# Fitting an antibody Fv to the sulfur carrier protein ThiS

The target, ThiS from Parashewanella: MIQINYNGDQISIDKNSTILSAIEQAILLRDESISLKGIAVVYNNKVLPRRLWTETVCQQSDELQVFQAVAGG

The starting antibody Fv: VH: EVQLQESGPSLVKPSQTLSLTCSVTGDSVTSARWNWIRKFPGNKLEYMGYILGKGQKHYNPSLESRISITRDTSKNQYYLQLNSVTTEDTATYFCARGRPNLGFDYWGQGTTLTVSS VL: QAVVTQESALTTSPGETVTLTCRSSTGVSIGEFTANWVQEKPDHLFTGLIGGTSNRIPGVPARFSGSLIGDKAALTITGAQTEDEAIYFCALQSVDYIVFGGGTKLTVL

The predicted pose of the binder on its target:
């Protein structure tokens, strides 16, 4: 288990979790209703494009911000 | 111990709606990603979709116009609906639990559904 | 969606190390997927083996391991046993979809 900051809250996730896995763990732990289709991710103060969510592994004390991206149309 | 059991009809006519139930014991249907997967004659698997946590859903794009996955937390069950079936939907249908980093860890025994007139 | 390709069949012997592979069809790096491995034995008995490319599911024998090798996901069985004779499927998961491969029939003689 490692500790990360998810949307301002410290949560425990499995060691060696990708960003996608970390988000899914956070959704389940926090009983959230957000959908993966409409979200944007900021990882350690940088926007992380979707193709990197499965390649980037979370580290201890990482900061992850996940929010619903509002479409322009 | 987590167990999954598929149930539903074994025969459906073309153009009708296929409806299946997965009954879950040993875990809550809100605690994981709950999947539907089917196996065609000829040993090909198709991932159909999931329901996650509080009801977030994801569908295989090829099925998105016909598929619905829902759940009933009071019965600890989740469901598959597939509209407008054809003979190409004949398959063995499986429910499976997914957890982050653990892939598809528990599977039901499968239920075979034939689409025939 | 990607087409996921596996060897159709492999033969090994008890005690041997065998590696099954899984690749995406076009243009997309294998690193953009996580790989999941499942085993099918007769009468539709599916058992999960590996999730998240390299995480062995609790209760799965230690002889099974997952990795990335070059442009492929790999399932390695170190010291194959006769009960490992089965069909092995990989599923490649991106953010947007999950696709199963065609399965590899492993024969242990």
């Amino acid at each position: 288990m490692i500790q990360i900051n998810y949307n301002g809250d410290q949560i425990s996730i499995d060691k060696n979790s990708t960003i996608l896995s970390a988000i899914e763990q956070a959704i389940l732990l926090r009983d959230e209703s957000i959908s993966l289709k409409g979200i944007a991710v900021v990882y350690n103060n940088k926007v992380l494009p979707r193709r990197l969510w499965t390649e980037t592994v979370c580290q201890q004390s990482d900061e992850l911000q996940v929010f619903q991206a509002v479409a322009g149309g | 111990e987590v167990q999954l059991q598929e149930s539903g009809p074994s025969l459906v006519k073309p153009s009708q709606t296929l409806s299946l139930t997965c009954s879950v014991t040993g875990d809550s249907v809100t605690s994981a990603r709950w999947n539907w997967i089917r196996k065609f004659p000829g040993n090909k698997l198709e991932y159909m979709g999931y329901i996650l946590g509080k009801g977030q859903k994801h569908y295989n794009p090829s099925l998105e116009s016909r598929i619905s996955i829902t759940r009933d937390t009071s019965k600890n069950q989740y469901y598959l609906q597939l509209n407008s079936v054809t003979t190409e939907d004949t398959a063995t249908y499986f429910c499976a639990r997914g957890r982050p980093n653990l892939g598809f860890d528990y599977w039901g025994q499968g239920t075979t559904l034939t689409v025939s007139s | 969606q990607a087409v996921v390709t596996q060897e159709s069949a492999l033969t090994t012997s008890p005690g041997e190390t065998v590696t099954l592979t899984c690749r995406s069809s076009t243009g997309v790096s294998i690193g953009e997927f996580t790989a999941n491995w499942v085993q099918e034995k007769p009468d539709h008995l599916f058992t999960g083996l590996i999730g998240g490319t390299s995480n062995r599911i609790p209760g799965v024998p230690a002889r099974f391991s997952g990795s990335l090798i070059g442009d492929k996901a790999a399932l390695t069985i170190t010291g194959a046993q006769t009960e490992d004779e089965a069909i092995y499927f990989c599923a490649l998961q991106s953010v947007d979809y999950i696709v199963f491969g065609g399965g590899t029939k492993l024969t242990v003689l």

The site spans a helical stretch from Leu20 to Leu28, the loop from Asp31 to Lys37, and a patch from Arg50 to Glu55, with Ser17 and Thr18 nearby. Antibody residues carry H: for the heavy chain or L: for the light chain, while target residues have no prefix. Numbering runs sequentially along each chain and follows no antibody scheme.

Nothing here has been tested at the bench: the structures and all changes in binding are a model's predictions. Each round mutates the working design, meaning the best so far, and is compared with it.

## Around the rim of the site

What does H:Ala32→Val + L:Phe33→Met + L:Thr34→Ser do to the starting design? Predicted affinity is lower, and the mutations are dropped. The original residues only graze the target: H:Ala32 at Leu28, L:Phe33 at Thr54, and L:Thr34 at Thr18 and Thr54. The variant cannot be placed reliably on ThiS, and such faint contacts do not explain why.

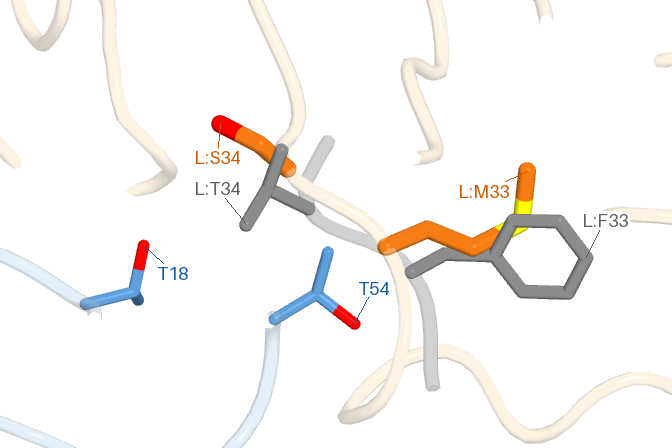
L:Thr34→Ser and L:Phe33→Met near Thr18 and Thr54, with old side chains in gray, new ones in orange and target residues in blue. The close-ups each come from a single predicted structure, whose polar contacts are dashed; a bond that most other predictions lack is treated as absent in the text.

How does H:Leu52→Ile + H:Gln56→Asn + H:Asn101→Thr fare? It gives a far lower predicted affinity and is set aside. H:Leu52 rests against Ile27 and Leu28, H:Gln56 hydrogen-bonds to the backbone of Glu32 and Ile34, and H:Asn101 hydrogen-bonds to Ser17 and Ser21. The replacements are chemically similar but differ in branching or reach, which could disturb any of these contacts. With no dependable model of the complex, none can be singled out.

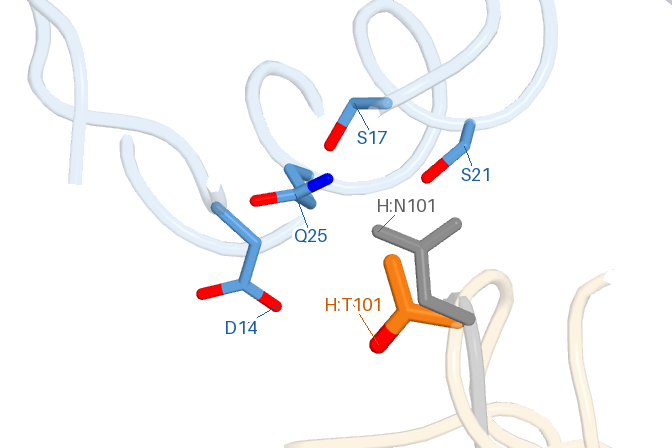
H:Asn101→Thr, overlaid on the earlier design's pose, near Asp14, Ser17, Ser21 and Gln25.

What follows from H:Ser31→Thr + L:Phe33→Ser + L:Thr34→Ile? Predicted affinity comes out lower, so the starting design stays. H:Ser31 only brushes Leu28, the light-chain pair is similarly peripheral, and the variant's placement is uncertain. These positions might help shape their loops, but the contacts offer no explanation.

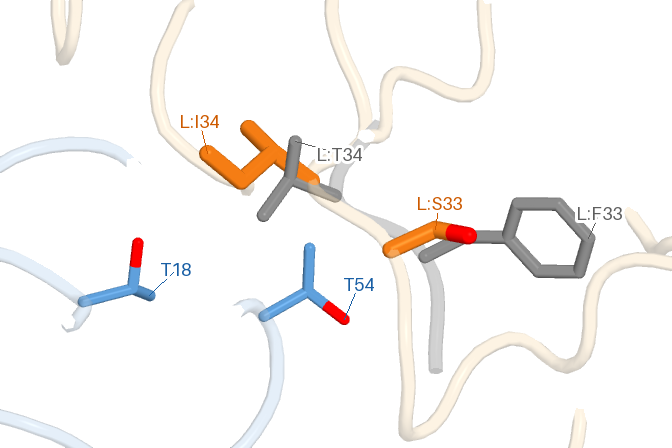
L:Thr34→Ile and L:Phe33→Ser, overlaid on the earlier design's pose, near Thr18 and Thr54.

What about L:Thr34→Leu alone? Predicted affinity is far lower, and the mutation is not kept. A small polar side chain just touching Thr18 and Thr54 gives way to a larger hydrophobic one, and no convincing binding pose emerges. The loss belongs to this mutation, though its structural cause is unclear.

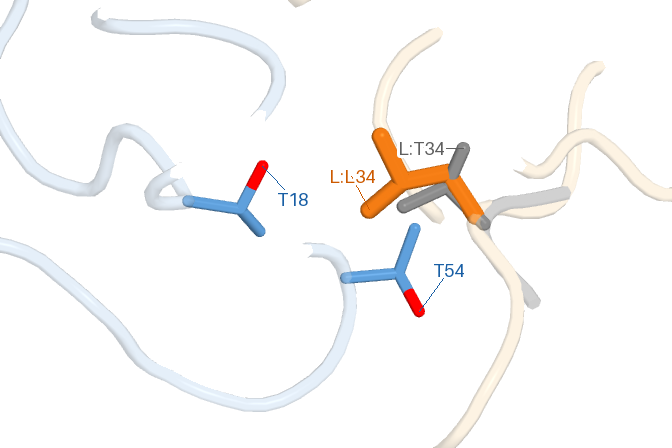
L:Thr34→Leu, overlaid on the earlier design's pose, beside Thr18 and Thr54.

What happens with the charge reversal L:Asp96→Lys? The variant is rejected with a far lower predicted affinity. L:Asp96, in CDR-L3, forms a salt bridge with Arg50. There is no reliable structure for the lysine version, but a reasonable inference is that it replaces attraction with repulsion between positive charges.

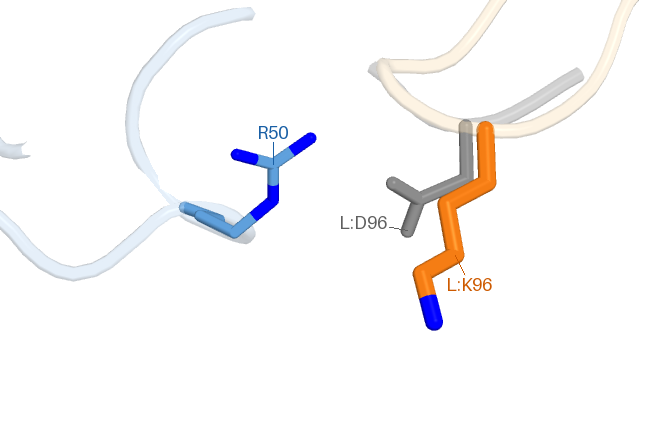
L:Asp96→Lys, overlaid on the earlier design's pose, beside Arg50.

## The heavy chain along the target's helix

Where does H:Arg33→Ala + H:Tyr50→Gln + H:Asn101→Ser lead? It leads to a far lower predicted affinity, leaving the starting design in place. H:Arg33 makes a salt bridge with Glu24, which alanine cannot do, and serine may be too short to reach Ser17 and Ser21 as H:Asn101 does. H:Tyr50 has only a glancing contact with Leu36. The variant has no trustworthy pose, and the three effects cannot be separated.

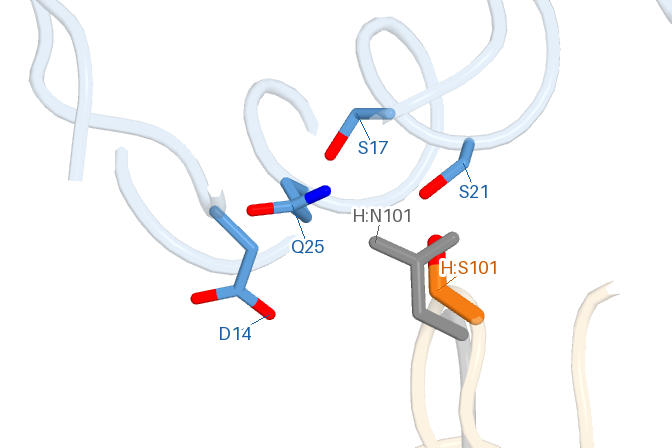
H:Asn101→Ser, overlaid on the earlier design's pose, near Asp14, Ser17, Ser21 and Gln25.

How does H:Leu52→Met compare? Predicted affinity is higher, and this becomes the working design. In CDR-H2, leucine lies against Ile27 and Leu28, whereas methionine packs against Leu28 alone, and nearby H:Gln56 gains contact with Ser35. Methionine is still hydrophobic but unbranched and more flexible, so it may let the loop settle more comfortably. The contacts alone do not fully account for the gain.

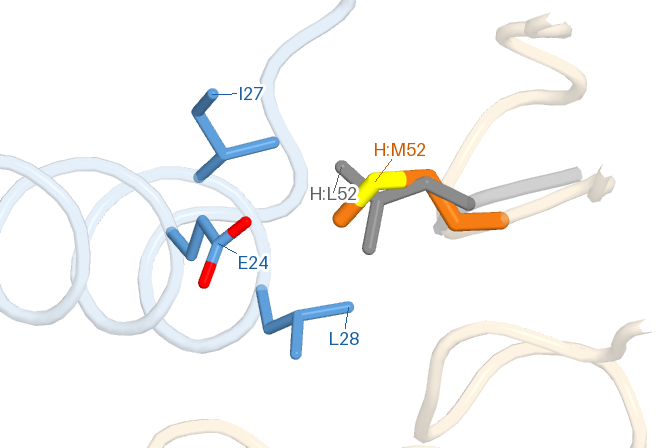
H:Leu52→Met near Glu24, Ile27 and Leu28.

## The light chain around Thr54

What does L:Thr34→Leu do with H:Met52 present? The working design stays, because predicted affinity is lower. Threonine now packs against Thr54, and leucine does the same. The extra bulk brings no new partner, but the contacts show no clear reason for a loss.

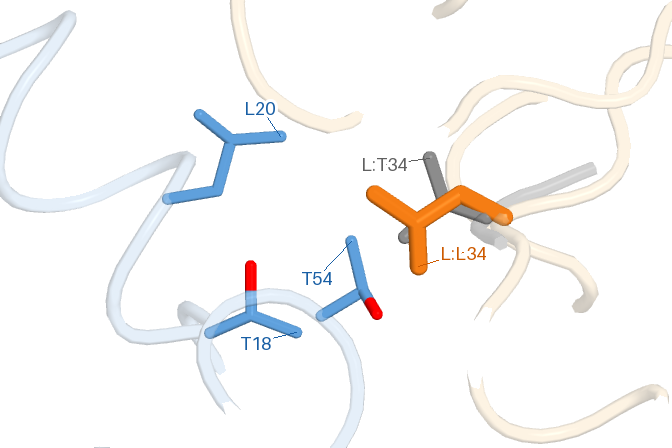
L:Thr34→Leu near Thr18, Leu20 and Thr54.

And what of L:Gly31→Ser + L:Thr34→Leu + L:Gln93→Arg? Predicted affinity is higher, and all three mutations carry forward. L:Gln93 hardly reaches Leu20, Glu24 or Thr54, but arginine packs against Leu20 and forms a salt bridge with Glu24. Its long hydrocarbon stem and positive tip suit a hydrophobic residue next to an acidic one.

L:Ser31 hydrogen-bonds to Glu55, replacing the glycine's backbone hydrogen bond to Thr54, and position 34 still rests on Thr54. Since leucine alone lowers predicted affinity in this same background, the gain probably comes from the serine, the arginine or the combination.

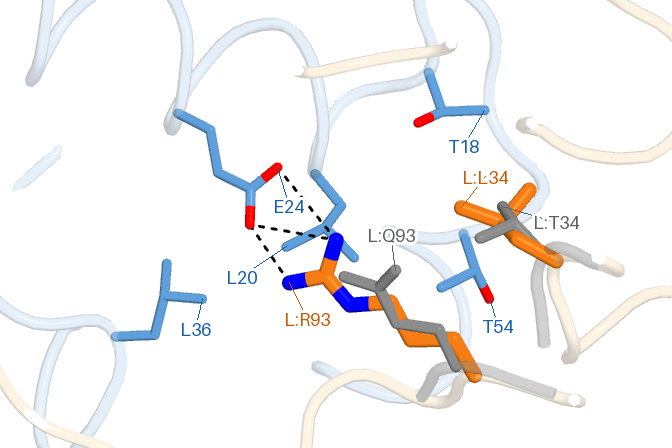
L:Gln93→Arg and L:Thr34→Leu near Thr18, Leu20, Glu24, Leu36 and Thr54.

## The heavy chain and the Asp31–Lys37 loop

What comes of H:Arg33→Leu + H:Gly55→Asn + H:Gln56→Val? The trio gives a higher predicted affinity and joins the working design. H:Leu33 gives up the salt bridge with Glu24 and only skims Glu24 and Leu28. H:Val56 loses glutamine's hydrogen bonds to the backbone of Glu32, Ser33 and Ile34, along with its Ser35 contact, but still packs against Ser33 and Ile34. Position 55 has no lasting target contact before or after.

Elsewhere, H:Met52 now reaches Ile27, and H:Lys54 trades its salt bridge with Asp31 for a backbone-to-backbone hydrogen bond with Glu32. Perhaps the compact valine lets the loops fit more closely, while L:Arg93 makes a second positive partner for Glu24 unnecessary. No single mutation can be credited.

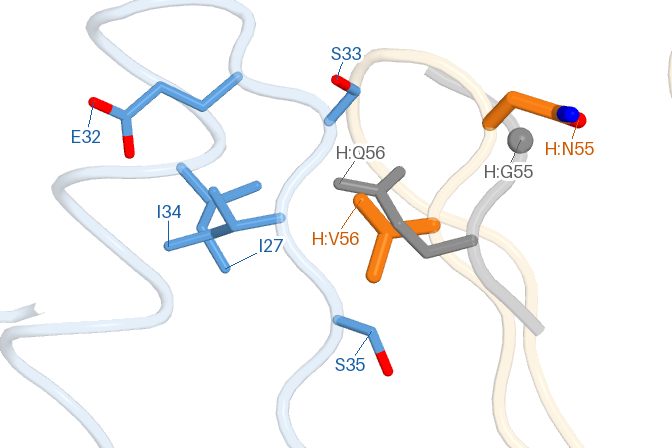
H:Gln56→Val and H:Gly55→Asn near Ile27, Glu32, Ser33, Ile34 and Ser35.

## CDR-H3 and the light-chain loops

What is the effect of H:Gly98→Leu? Predicted affinity is about the same, and glycine stays. Neither residue engages the target steadily. H:Leu33 and H:Met52 gain packing against Glu24 while L:Arg93 loses it against Leu20, shifts that may offset each other.

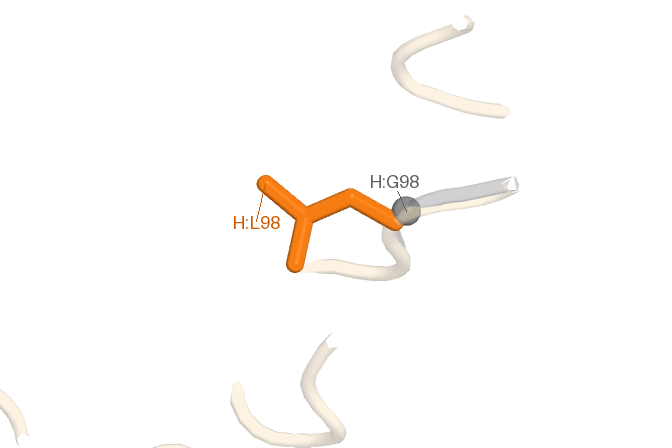
H:Gly98→Leu, with no target residue close enough to be drawn.

How does H:His58→Tyr + H:Phe104→Leu + L:Glu32→Arg turn out? There is little change in predicted affinity, and the set is not adopted. Neither heavy-chain position makes steady contact with ThiS. L:Glu32 forms a salt bridge with Arg51 but sits near the like-charged Glu55. Arginine moves that conflict to Arg51, packs against both residues, and keeps the backbone hydrogen bond to Thr54 while adding one to Glu55. H:Met52 also gains contact with Glu24, and H:Arg71 a salt bridge with Asp31, without a net predicted benefit.

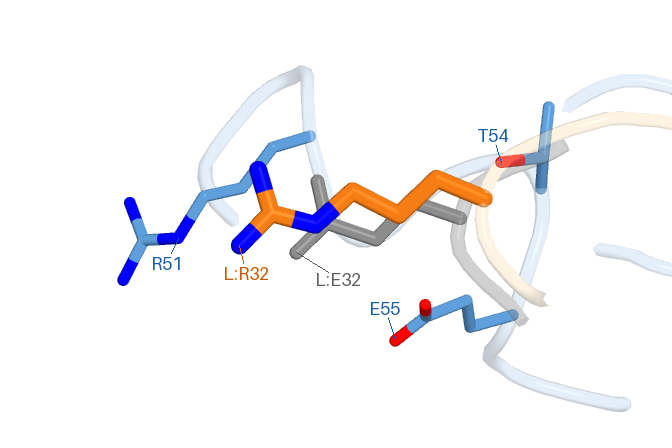
L:Glu32→Arg near Arg51, Thr54 and Glu55.

What about the combination H:Gly98→Leu + H:Phe104→Leu + L:Glu32→Arg? The working design remains, with predicted affinity essentially level. Both new leucines lack steady target contacts. L:Arg32 gives up the salt bridge but still packs against Arg51, and its backbone hydrogen-bonds to Thr54 and Glu55. The shifts seen with H:Gly98→Leu alone recur, as does the salt bridge from H:Arg71 to Asp31, so added contacts need not mean a higher predicted affinity.

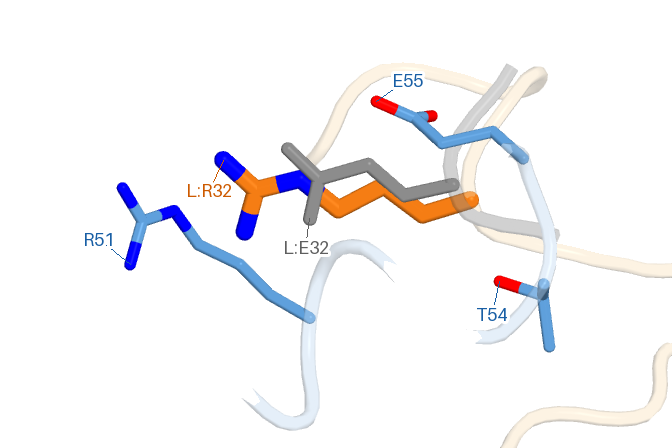
L:Glu32→Arg in this combination, with Arg51, Thr54 and Glu55.

What does L:Glu32→Arg do by itself? Predicted affinity hardly moves, and glutamate is retained. Arginine loses the salt bridge with Arg51, packs against Arg51 and Glu55, and preserves the backbone hydrogen bond to Thr54. Between oppositely charged target residues, either charge meets one friendly and one unfriendly neighbor, which probably explains the tie.

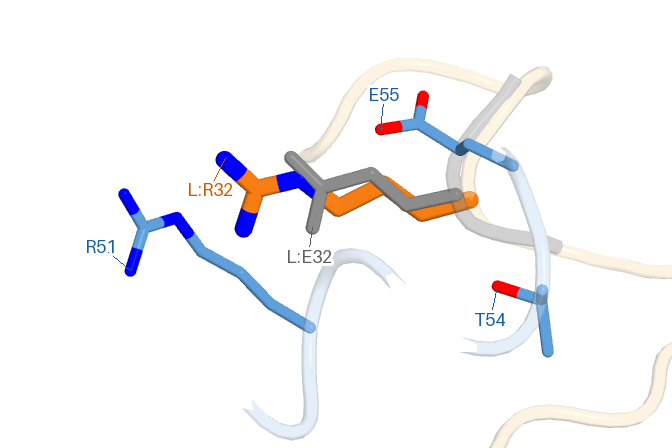
L:Glu32→Arg alone, beside Arg51, Thr54 and Glu55.

What results from L:Val28→Ala? Predicted affinity stays roughly where it is, and valine remains. This CDR-L1 position has no persistent target contact with either side chain, so trimming it appears to matter little.

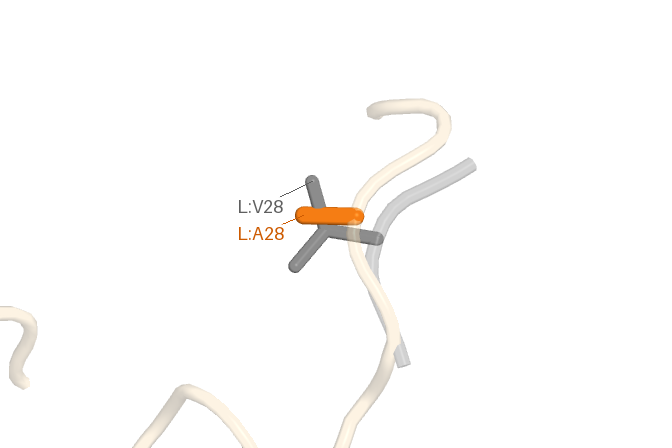
L:Val28→Ala, with no target residue near enough to be shown.

How does H:Asn101→Asp + L:Ser31→Arg + L:Asp96→Phe fare? Predicted affinity is lower, and the mutations are discarded. H:Asp101 keeps the hydrogen bond to Ser21 but loses the one to Ser17, perhaps because aspartate lacks asparagine's donor group. L:Arg31 packs against Glu55 and hydrogen-bonds through its backbone to Thr54, replacing serine's hydrogen bond to Glu55. L:Phe96 lies against Arg50 but cannot form a salt bridge, and L:Val95 loses its own contact with Arg50. Any of these losses could contribute.

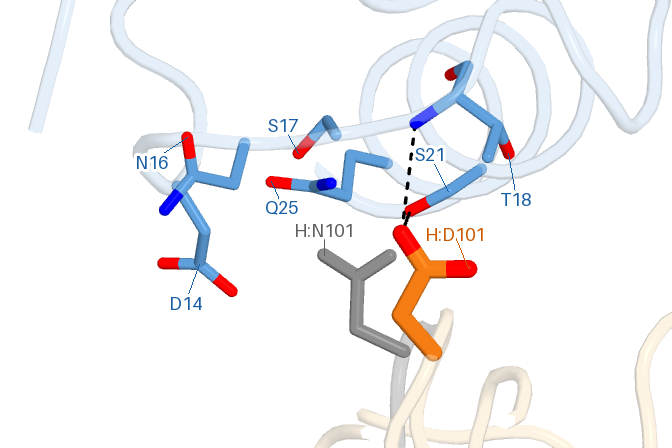
H:Asn101→Asp near Asp14, Asn16, Ser17, Thr18, Ser21 and Gln25.

## The whole interface

The best design carries H:Arg33→Leu + H:Leu52→Met + H:Gly55→Asn + H:Gln56→Val + L:Gly31→Ser + L:Thr34→Leu + L:Gln93→Arg. Its predicted affinity is far higher than that of the starting design, and its interface is modelled with confidence.

Its sequence: VH: EVQLQESGPSLVKPSQTLSLTCSVTGDSVTSALWNWIRKFPGNKLEYMGYIMGKNVKHYNPSLESRISITRDTSKNQYYLQLNSVTTEDTATYFCARGRPNLGFDYWGQGTTLTVSS VL: QAVVTQESALTTSPGETVTLTCRSSTGVSISEFLANWVQEKPDHLFTGLIGGTSNRIPGVPARFSGSLIGDKAALTITGAQTEDEAIYFCALRSVDYIVFGGGTKLTVL

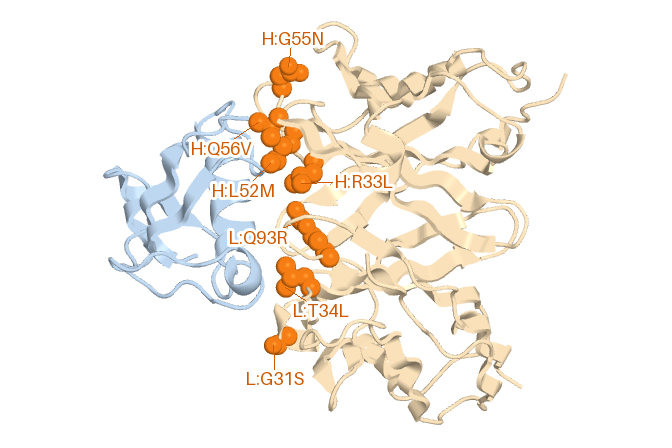
The whole final complex, with the target in pale blue, the binder in pale orange and side chains that differ from the start as orange spheres.

Along the target's helix, the predictions favor a flexible hydrophobic side chain, H:Met52, against Ile27 and Leu28, with H:Pro100 lying across Ser21, Glu24, Gln25 and Leu28. The best design also has a long positive side chain, L:Arg93, serving Leu20 and Glu24, and a neutral amide, H:Asn101, hydrogen-bonding to Ser17 and Ser21. On the adjoining loop, compact H:Val56 covers Ser33 and Ile34, H:Lys54 pairs backbones with Glu32, and the framework residue H:Glu64 forms a salt bridge with Lys37.

At the other patch, the predictions favor a negative charge, L:Asp96, opposite Arg50, beside hydrophobic L:Val95 against Arg50 and Trp53. Small, polar L:Ser31 supplies a hydrogen bond to Glu55, and L:32 tolerates either glutamate or arginine while its backbone holds Thr54. The modelled results argue against a positive charge at L:96 and against leucine at L:34 on its own. They also suggest caution at H:101, where every replacement comes in a set with lower predicted affinity, and show little to gain from the tested changes at positions without steady target contact, such as H:98 and L:28.